The starting design is a 93-residue minibinder that rests its first three helices against a largely helical face of the target, a thiamine pyrophosphate enzyme N-terminal TPP-binding domain-containing protein from Candidatus Gottesmanbacteria bacterium.

Target sequence: MKKSLYQQFKAEGFNFFIGVPCSGLKDFIKEAQDDRDNIYIPVPREDTAVAIAVGSYFTGKKPLVFMQNSGLGNVVNITTSLLQPYRIPIHFLISVRKKPFEHEFMYKITKKLIKVLGWYNNIFLIEAKDD

Starting design: DEERNRKENLKNPKFRKHFLEVAREVVREFPESSSPGDGSDAAYVALGVVLVVARNSGSDDFSEIALEILEELKEYFGDDDAVEDAMEALRRR

Predicted structure:
Amino acid sequence: MKKSLYQQFKAEGFNFFIGVPCSGLKDFIKEAQDDRDNIYIPVPREDTAVAIAVGSYFTGKKPLVFMQNSGLGNVVNITTSLLQPYRIPIHFLISVRKKPFEHEFMYKITKKLIKVLGWYNNIFLIEAKDD
Amino acid sequence: DEERNRKENLKNPKFRKHFLEVAREVVREFPESSSPGDGSDAAYVALGVVLVVARNSGSDDFSEIALEILEELKEYFGDDDAVEDAMEALRRR
Repeated sequence: MKKSLYQQFKAEGFNFFIGVPCSGLKDFIKEAQDDRDNIYIPVPREDTAVAIAVGSYFTGKKPLVFMQNSGLGNVVNITTSLLQPYRIPIHFLISVRKKPFEHEFMYKITKKLIKVLGWYNNIFLIEAKDD
Repeated sequence: DEERNRKENLKNPKFRKHFLEVAREVVREFPESSSPGDGSDAAYVALGVVLVVARNSGSDDFSEIALEILEELKEYFGDDDAVEDAMEALRRR
């Protein structure tokens, strides 16, 4: 039986799920909401999610910050001023769209931004279905 | 390796001040952005951050910022005794 995306992260030890809900992650979010073994926190801003995740990291949790790719713009400052200078390893789950045609440019920007921010080992991308 | 990163950053007064200021901003936004039930978990994490940073600050001047954050959390924390205990611990430094 194939594990869901949520169960894969849970099996890897992620136990603190915080982020901005989005439709591309609806099944992941529903499982995180329903699982009483772990912490799930929806917040209205992606940089707030990163800040709280940093706090959870220092208390010994393994946080996963979730958002849609447009939210990466909101974390540039906290990434460059808090995460990178102090080498804090926060893991991200990012919903992206490659299709249809109008999403291709945003997908390219997303990949370039991830490379610039140096998050190669800390970023998980999931393709959202077309709506 | 992550444990070493945690210990080194918690000993760094520049990191402690920077992160306490970030945590204070989170707390100030908390009442407007929280939904029922989920807000208490965020408050517990913010409290844990404050306590970990304060316990590792030694003789540094971060206790005032930590107390300010705890005062703001007091309005939203379900168990006032826990917040009062944390504030008491910080004042005894």

Helix 1 hydrogen-bonds to target Y57 and the backbone of target Y86 and R87. Helix 2 runs from target F58 and L82 toward target T48 and P44, and helix 3 covers target I41, G55 and S56. All structures and binding verdicts here come from computation, not measurement. Each variant is compared with the reference, the best design so far, and mutations always refer to the binder.

Adding F15->P + F19->W should weaken binding. In the reference, F15 sits among target F58, L82, Y86 and I88, while F19 covers target V54, G55 and L82. The variant cannot be placed reliably. Proline may disrupt helix 2, and tryptophan may crowd its site.

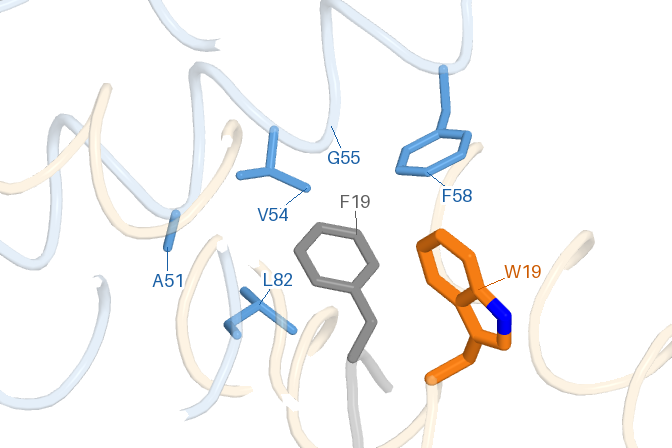
F19->W near target V54, G55 and L82, with the variant overlaid on the earlier pose, the old side chain gray, the new one orange and target residues blue. These views use one predicted model apiece and draw its polar contacts as dashes; the discussion ignores those that don't recur across predictions.

Modeling suggests that F15->Y + F19->M lowers affinity. Again no dependable pose emerges. Tyrosine brings a hydroxyl into a mostly nonpolar cluster and methionine trades a rigid ring for a flexible chain, so either could be responsible.

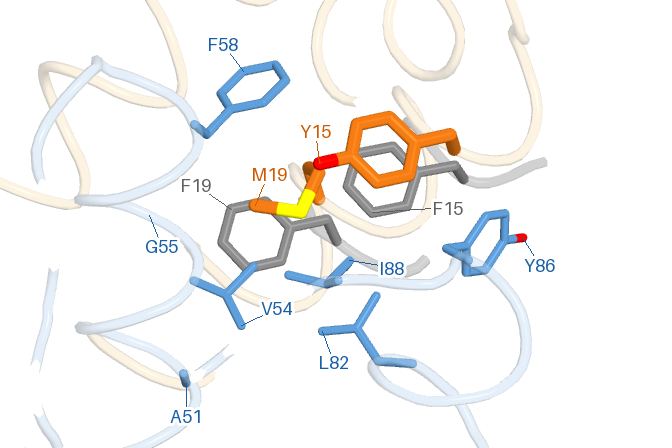
F15->Y + F19->M with target V54, G55, F58, L82, Y86 and I88.

The F19->W + E29->R change is predicted to hurt binding, and its pose is uncertain. Besides enlarging residue 19, it reverses the charge of E29, which hydrogen-bonds to target T48 in the reference.

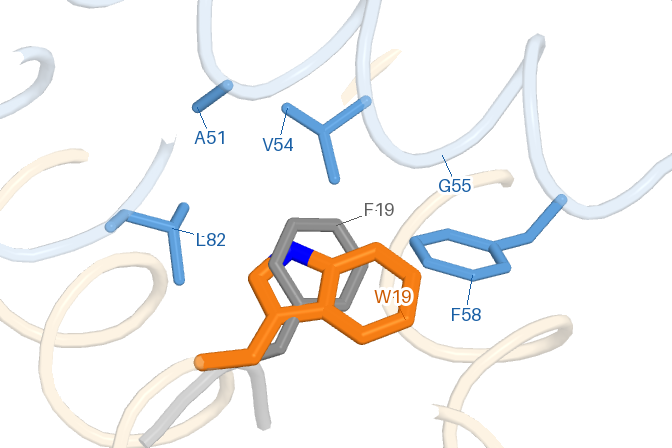
F19->W beside target A51, V54, G55, F58 and L82.

With N9->L + F15->L + V45->Y, binding should be weaker, and the binder finds no convincing placement. Leucine cannot replace the side-chain hydrogen bonding of N9, which engages the backbone of target Y86. Tyrosine may also be too large for the site of V45, among target F16, I52, G55 and S56.

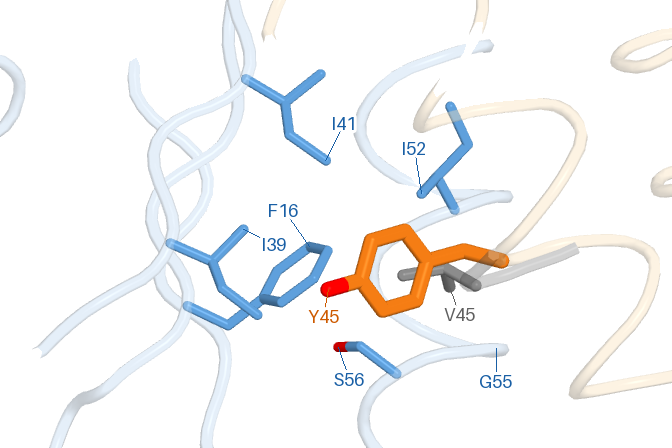
V45->Y among target F16, I41, I52, G55 and S56.

The binder is modeled to lose affinity upon R6->W + V49->I. In the reference, R6 lies along target Y57 and F58 and bonds to the Y57 backbone, while V49 meets target G55. Both replacements are bulkier, but without a trustworthy pose crowding is only a guess.

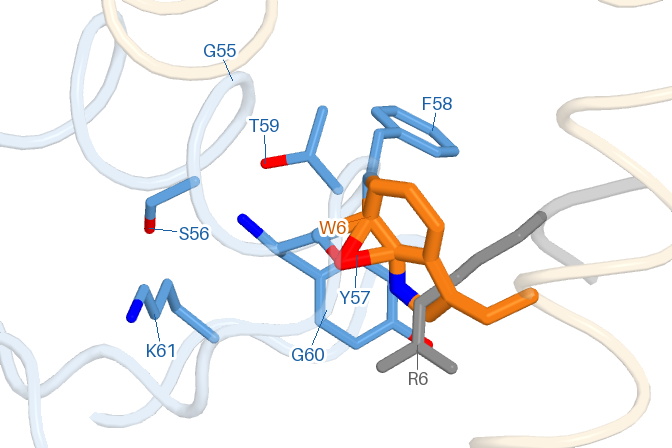
R6->W near target Y57, F58, G60 and K61.

R6->L + H18->W is expected to hurt binding and also leaves the pose unresolved. Leucine lacks the polar tip of R6, and tryptophan needs more room than H18, which rests against target S81 and L82.

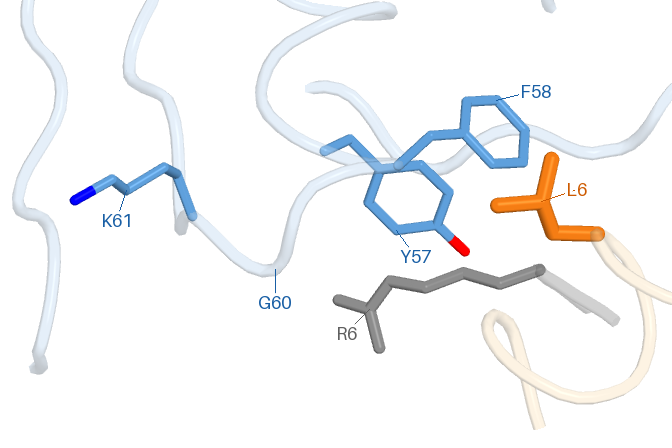
R6->L near target Y57 and F58, with the variant overlaid on the earlier pose.

Adding A42->G + G48->S should make little difference to binding. Glycine gives up the contact of A42 with target I41, and serine only grazes target T59, as G48 does. These small side chains appear to contribute little.

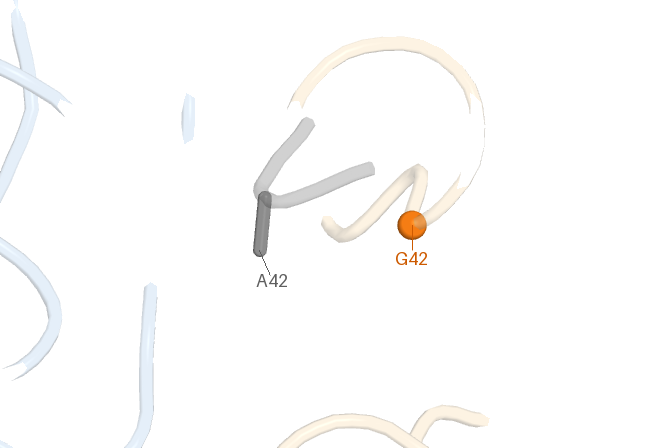
A42->G, with the old binder overlaid on the new pose and no target residue close enough to draw.

Modeling suggests reduced affinity for N9->L + L10->F + F15->H, with no reliable pose. All three original residues touch target F58, so the variant reworks that ring's surroundings while removing the N9 amide and making position 15 more polar.

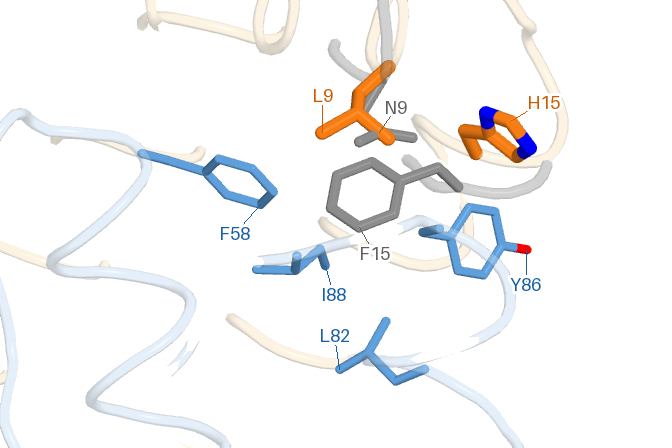
F15->H + N9->L around target F58, L82, Y86 and I88.

The L10->I + H18->K + V52->I change is predicted to be roughly neutral. I10 stays against target F58, K18 adds a hydrogen bond to target S81 and contact with target Y86, and binder I52 settles against target T59. However, the pose shifts, parting V26 from target I52 and V45 from target F16. Gains and losses may cancel.

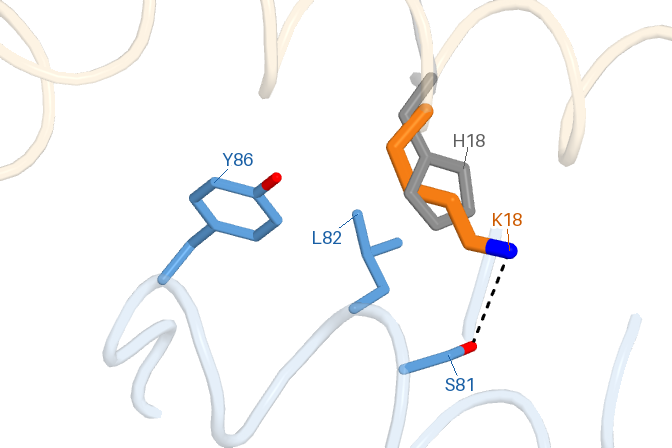
H18->K beside target S81, L82 and Y86.

Introducing V45->I + G48->Q should tighten binding. I45 keeps contact with target F16, G55 and S56, though not target I52, and Q48 now rests against target T59, which glycine hardly reaches. Fuller coverage by helix 3 is a plausible cause, but the two contributions cannot be separated. This variant becomes the reference.

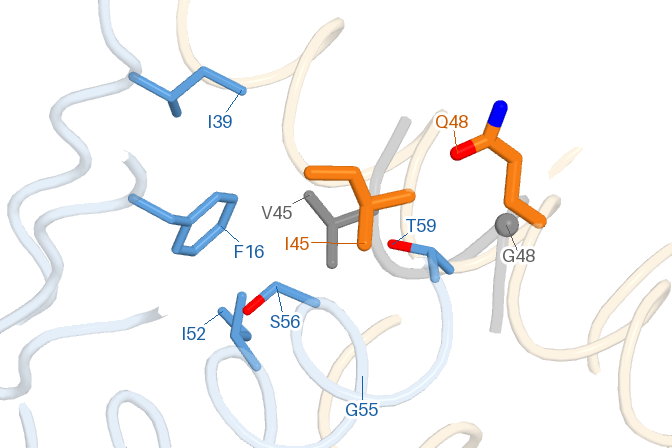
V45->I + G48->Q against target F16, I52, G55, S56 and T59.

Upon E2->R + H18->K + Q48->N, the modeled affinity falls. R2 still touches target P89 but loses the packing and backbone hydrogen bond that E2 has with target Y57. K18 retains target S81 but not L82, and the shorter N48 no longer holds target T59. Each position gives something up.

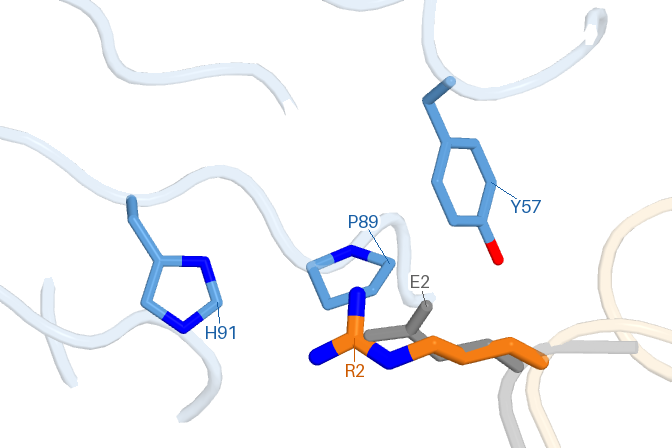
E2->R near target Y57, P89 and H91.

F15->Q + F30->Y is predicted to hurt binding severely, and no credible pose remains. In the reference, F30 lies against target V43 and I52. Both mutations put polar groups where phenylalanine meets hydrophobic surface, which probably carries a cost in shedding water.

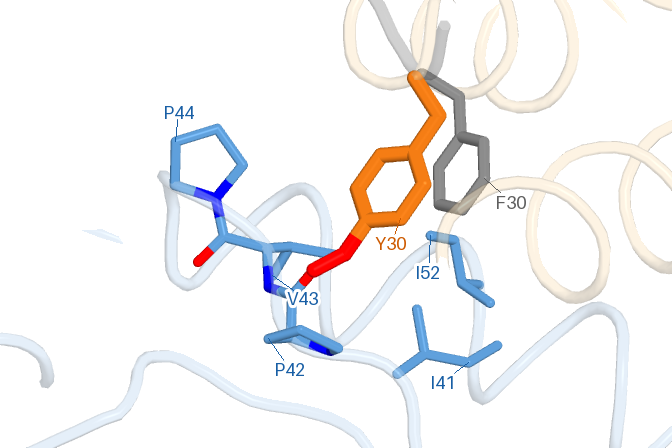
F30->Y near target I41, V43, P44 and I52.

Adding F19->L + A42->V should make binding much tighter. L19 keeps target F58 but leaves target V54 and G55. V42 fits against target I41 and I52, where alanine only brushes I41, and E2 gains a salt bridge to target K62. A smaller residue at 19 and a larger one at 42 may together seat the helices better. Both are carried into the new reference.

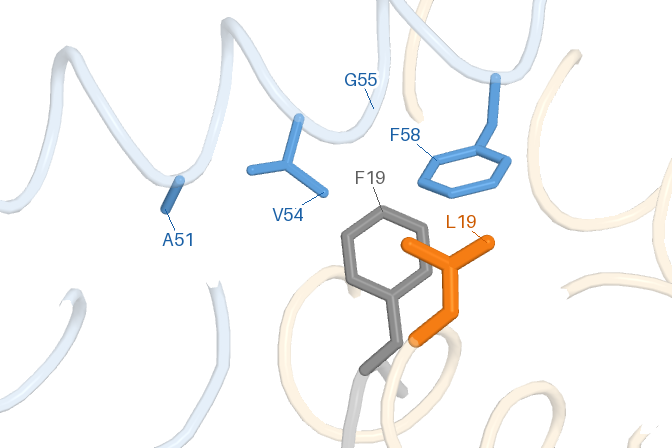
F19->L beside target A51, V54, G55 and F58.

Modeling indicates that F15->V + D41->Q costs affinity. V15 reaches only target Y86, abandoning target F58, L82 and I88, and Q41 keeps target I41 but loses target I39. R6 gains contact with target G60 and a bond to the backbone of target K61, while N5 loses its bond to the Y86 backbone. Valine seems too short to span the cluster.

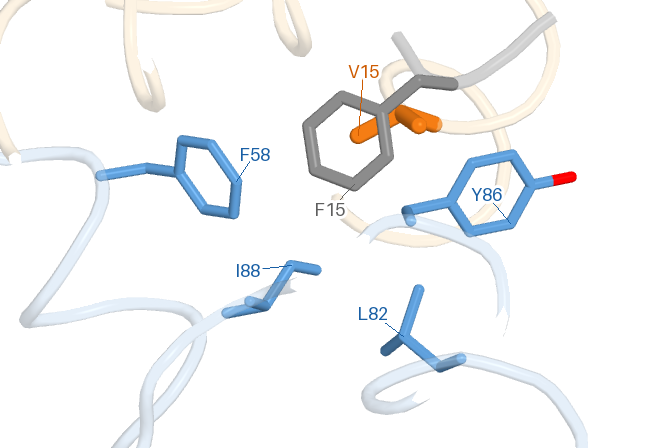
F15->V among target F58, L82, Y86 and I88.

The F15->V + Q48->R change is expected to hurt binding badly. V15 touches target F58 and Y86 but misses L82 and I88, while R48 stays against target T59. N5 again loses its bond to the Y86 backbone, D41 leaves target I41, and V42 leaves target I52. The disturbance thus extends well beyond the mutated sites.

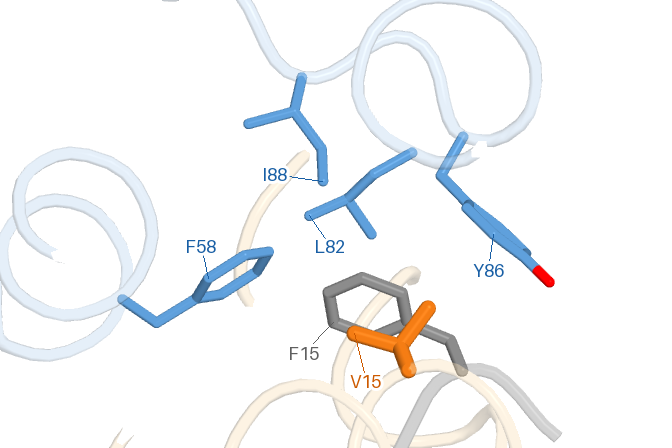
F15->V with target F58, L82, Y86 and I88.

With E2->A + N9->L + D81->P, binding should be far weaker. A2 scarcely reaches target Y57 and loses target P89 and the K62 salt bridge. L9 touches target F58 and Y86 without the hydrogen bond, and N5 loses its bonds to the backbone of target Y86 and R87. Position 81 has no lasting target contact before or after, although proline could distort helix 5. Loss of the polar network on helix 1 is a likely cause.

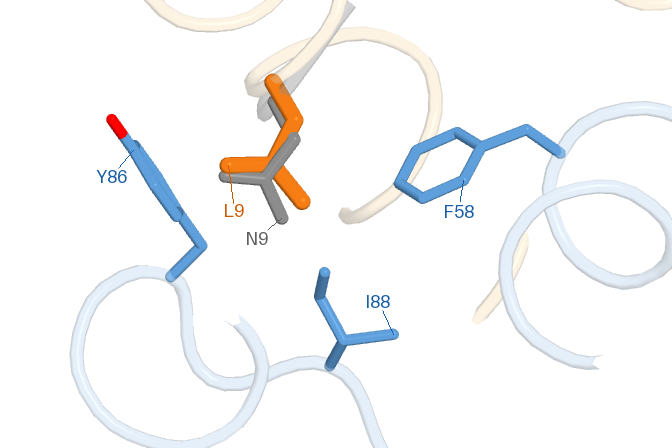
N9->L near target F58, Y86 and I88.

The binder is modeled to gain affinity upon D41->Q + Y44->D + D85->R. Q41 retains target I41 and loses target I39, while positions 44 and 85 have no persistent target contact in either form. The contacts do not explain the gain. This variant becomes the reference.

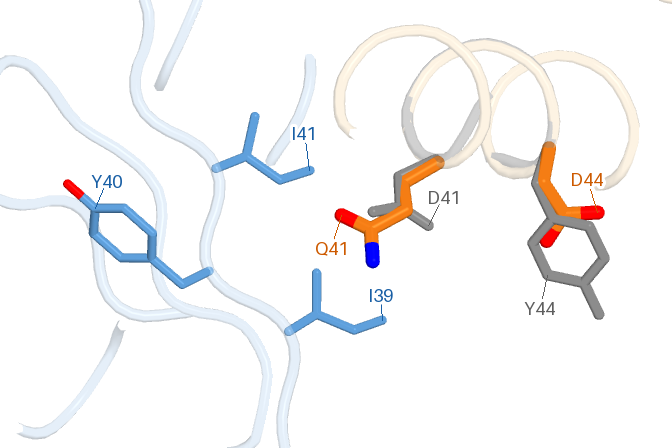
D41->Q + Y44->D near target I39, Y40 and I41.

K14->M + L19->P + V49->I is predicted to hurt binding greatly, leaving no dependable pose. In the reference, K14 only skims target Y86, L19 contacts target F58, and V49 meets target G55. Proline probably disrupts helix 2, although V49->I appears in an earlier weakened variant too.

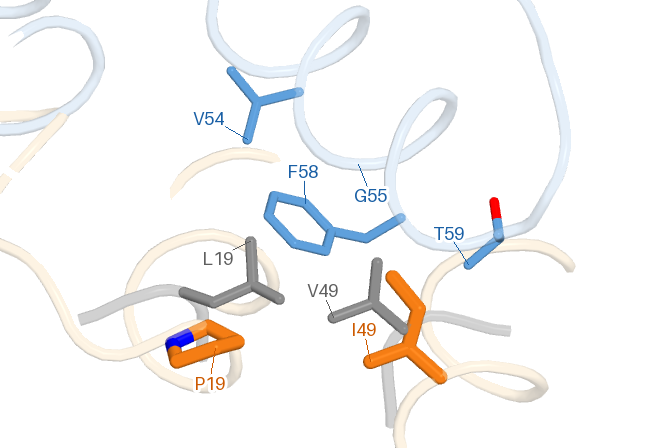
V49->I + L19->P near target V54, G55, F58 and T59, with the variant overlaid on the earlier pose.

The best design overall carries F19->L + D41->Q + A42->V + Y44->D + V45->I + G48->Q + D85->R. Its interface is modeled with confidence, and it is predicted to bind far better than the starting design.

Final design: DEERNRKENLKNPKFRKHLLEVAREVVREFPESSSPGDGSQVADIALQVVLVVARNSGSDDFSEIALEILEELKEYFGDDDAVERAMEALRRR

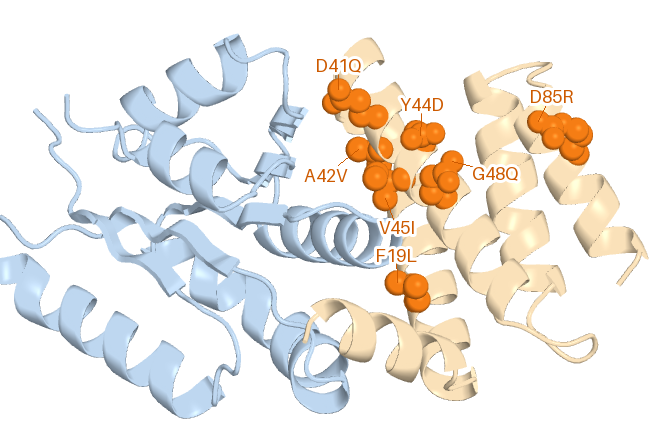
The final complex, with the target pale blue, the binder pale orange and side chains that differ from the start as orange spheres.

Against this target, the predictions favor a closely fitted hydrophobic face with polar anchors at one end. On helix 1, they favor E2 beside target Y57 and K62, N5 and N9 bonding to the target backbone around Y86, and R6 and L10 against target F58. On helix 2, they favor phenylalanine at 15 to span target F58, L82, Y86 and I88, leucine at 19, and nonpolar V22, V26 and F30 along target A51, I52 and V43. Every variant that replaces F15 fares worse, although none changes it alone. On helix 3, they favor medium branched side chains at 42 and 45, over target I41, I52, F16 and G55, with valine kept at 49 and glutamine at 48 reaching target T59.

The predictions disfavor variants with proline in a helix, tryptophan or tyrosine added at the interface, polar replacements for the contacting phenylalanines, or loss of the helix 1 anchors. Because every variant combines mutations, each single-position preference remains an inference.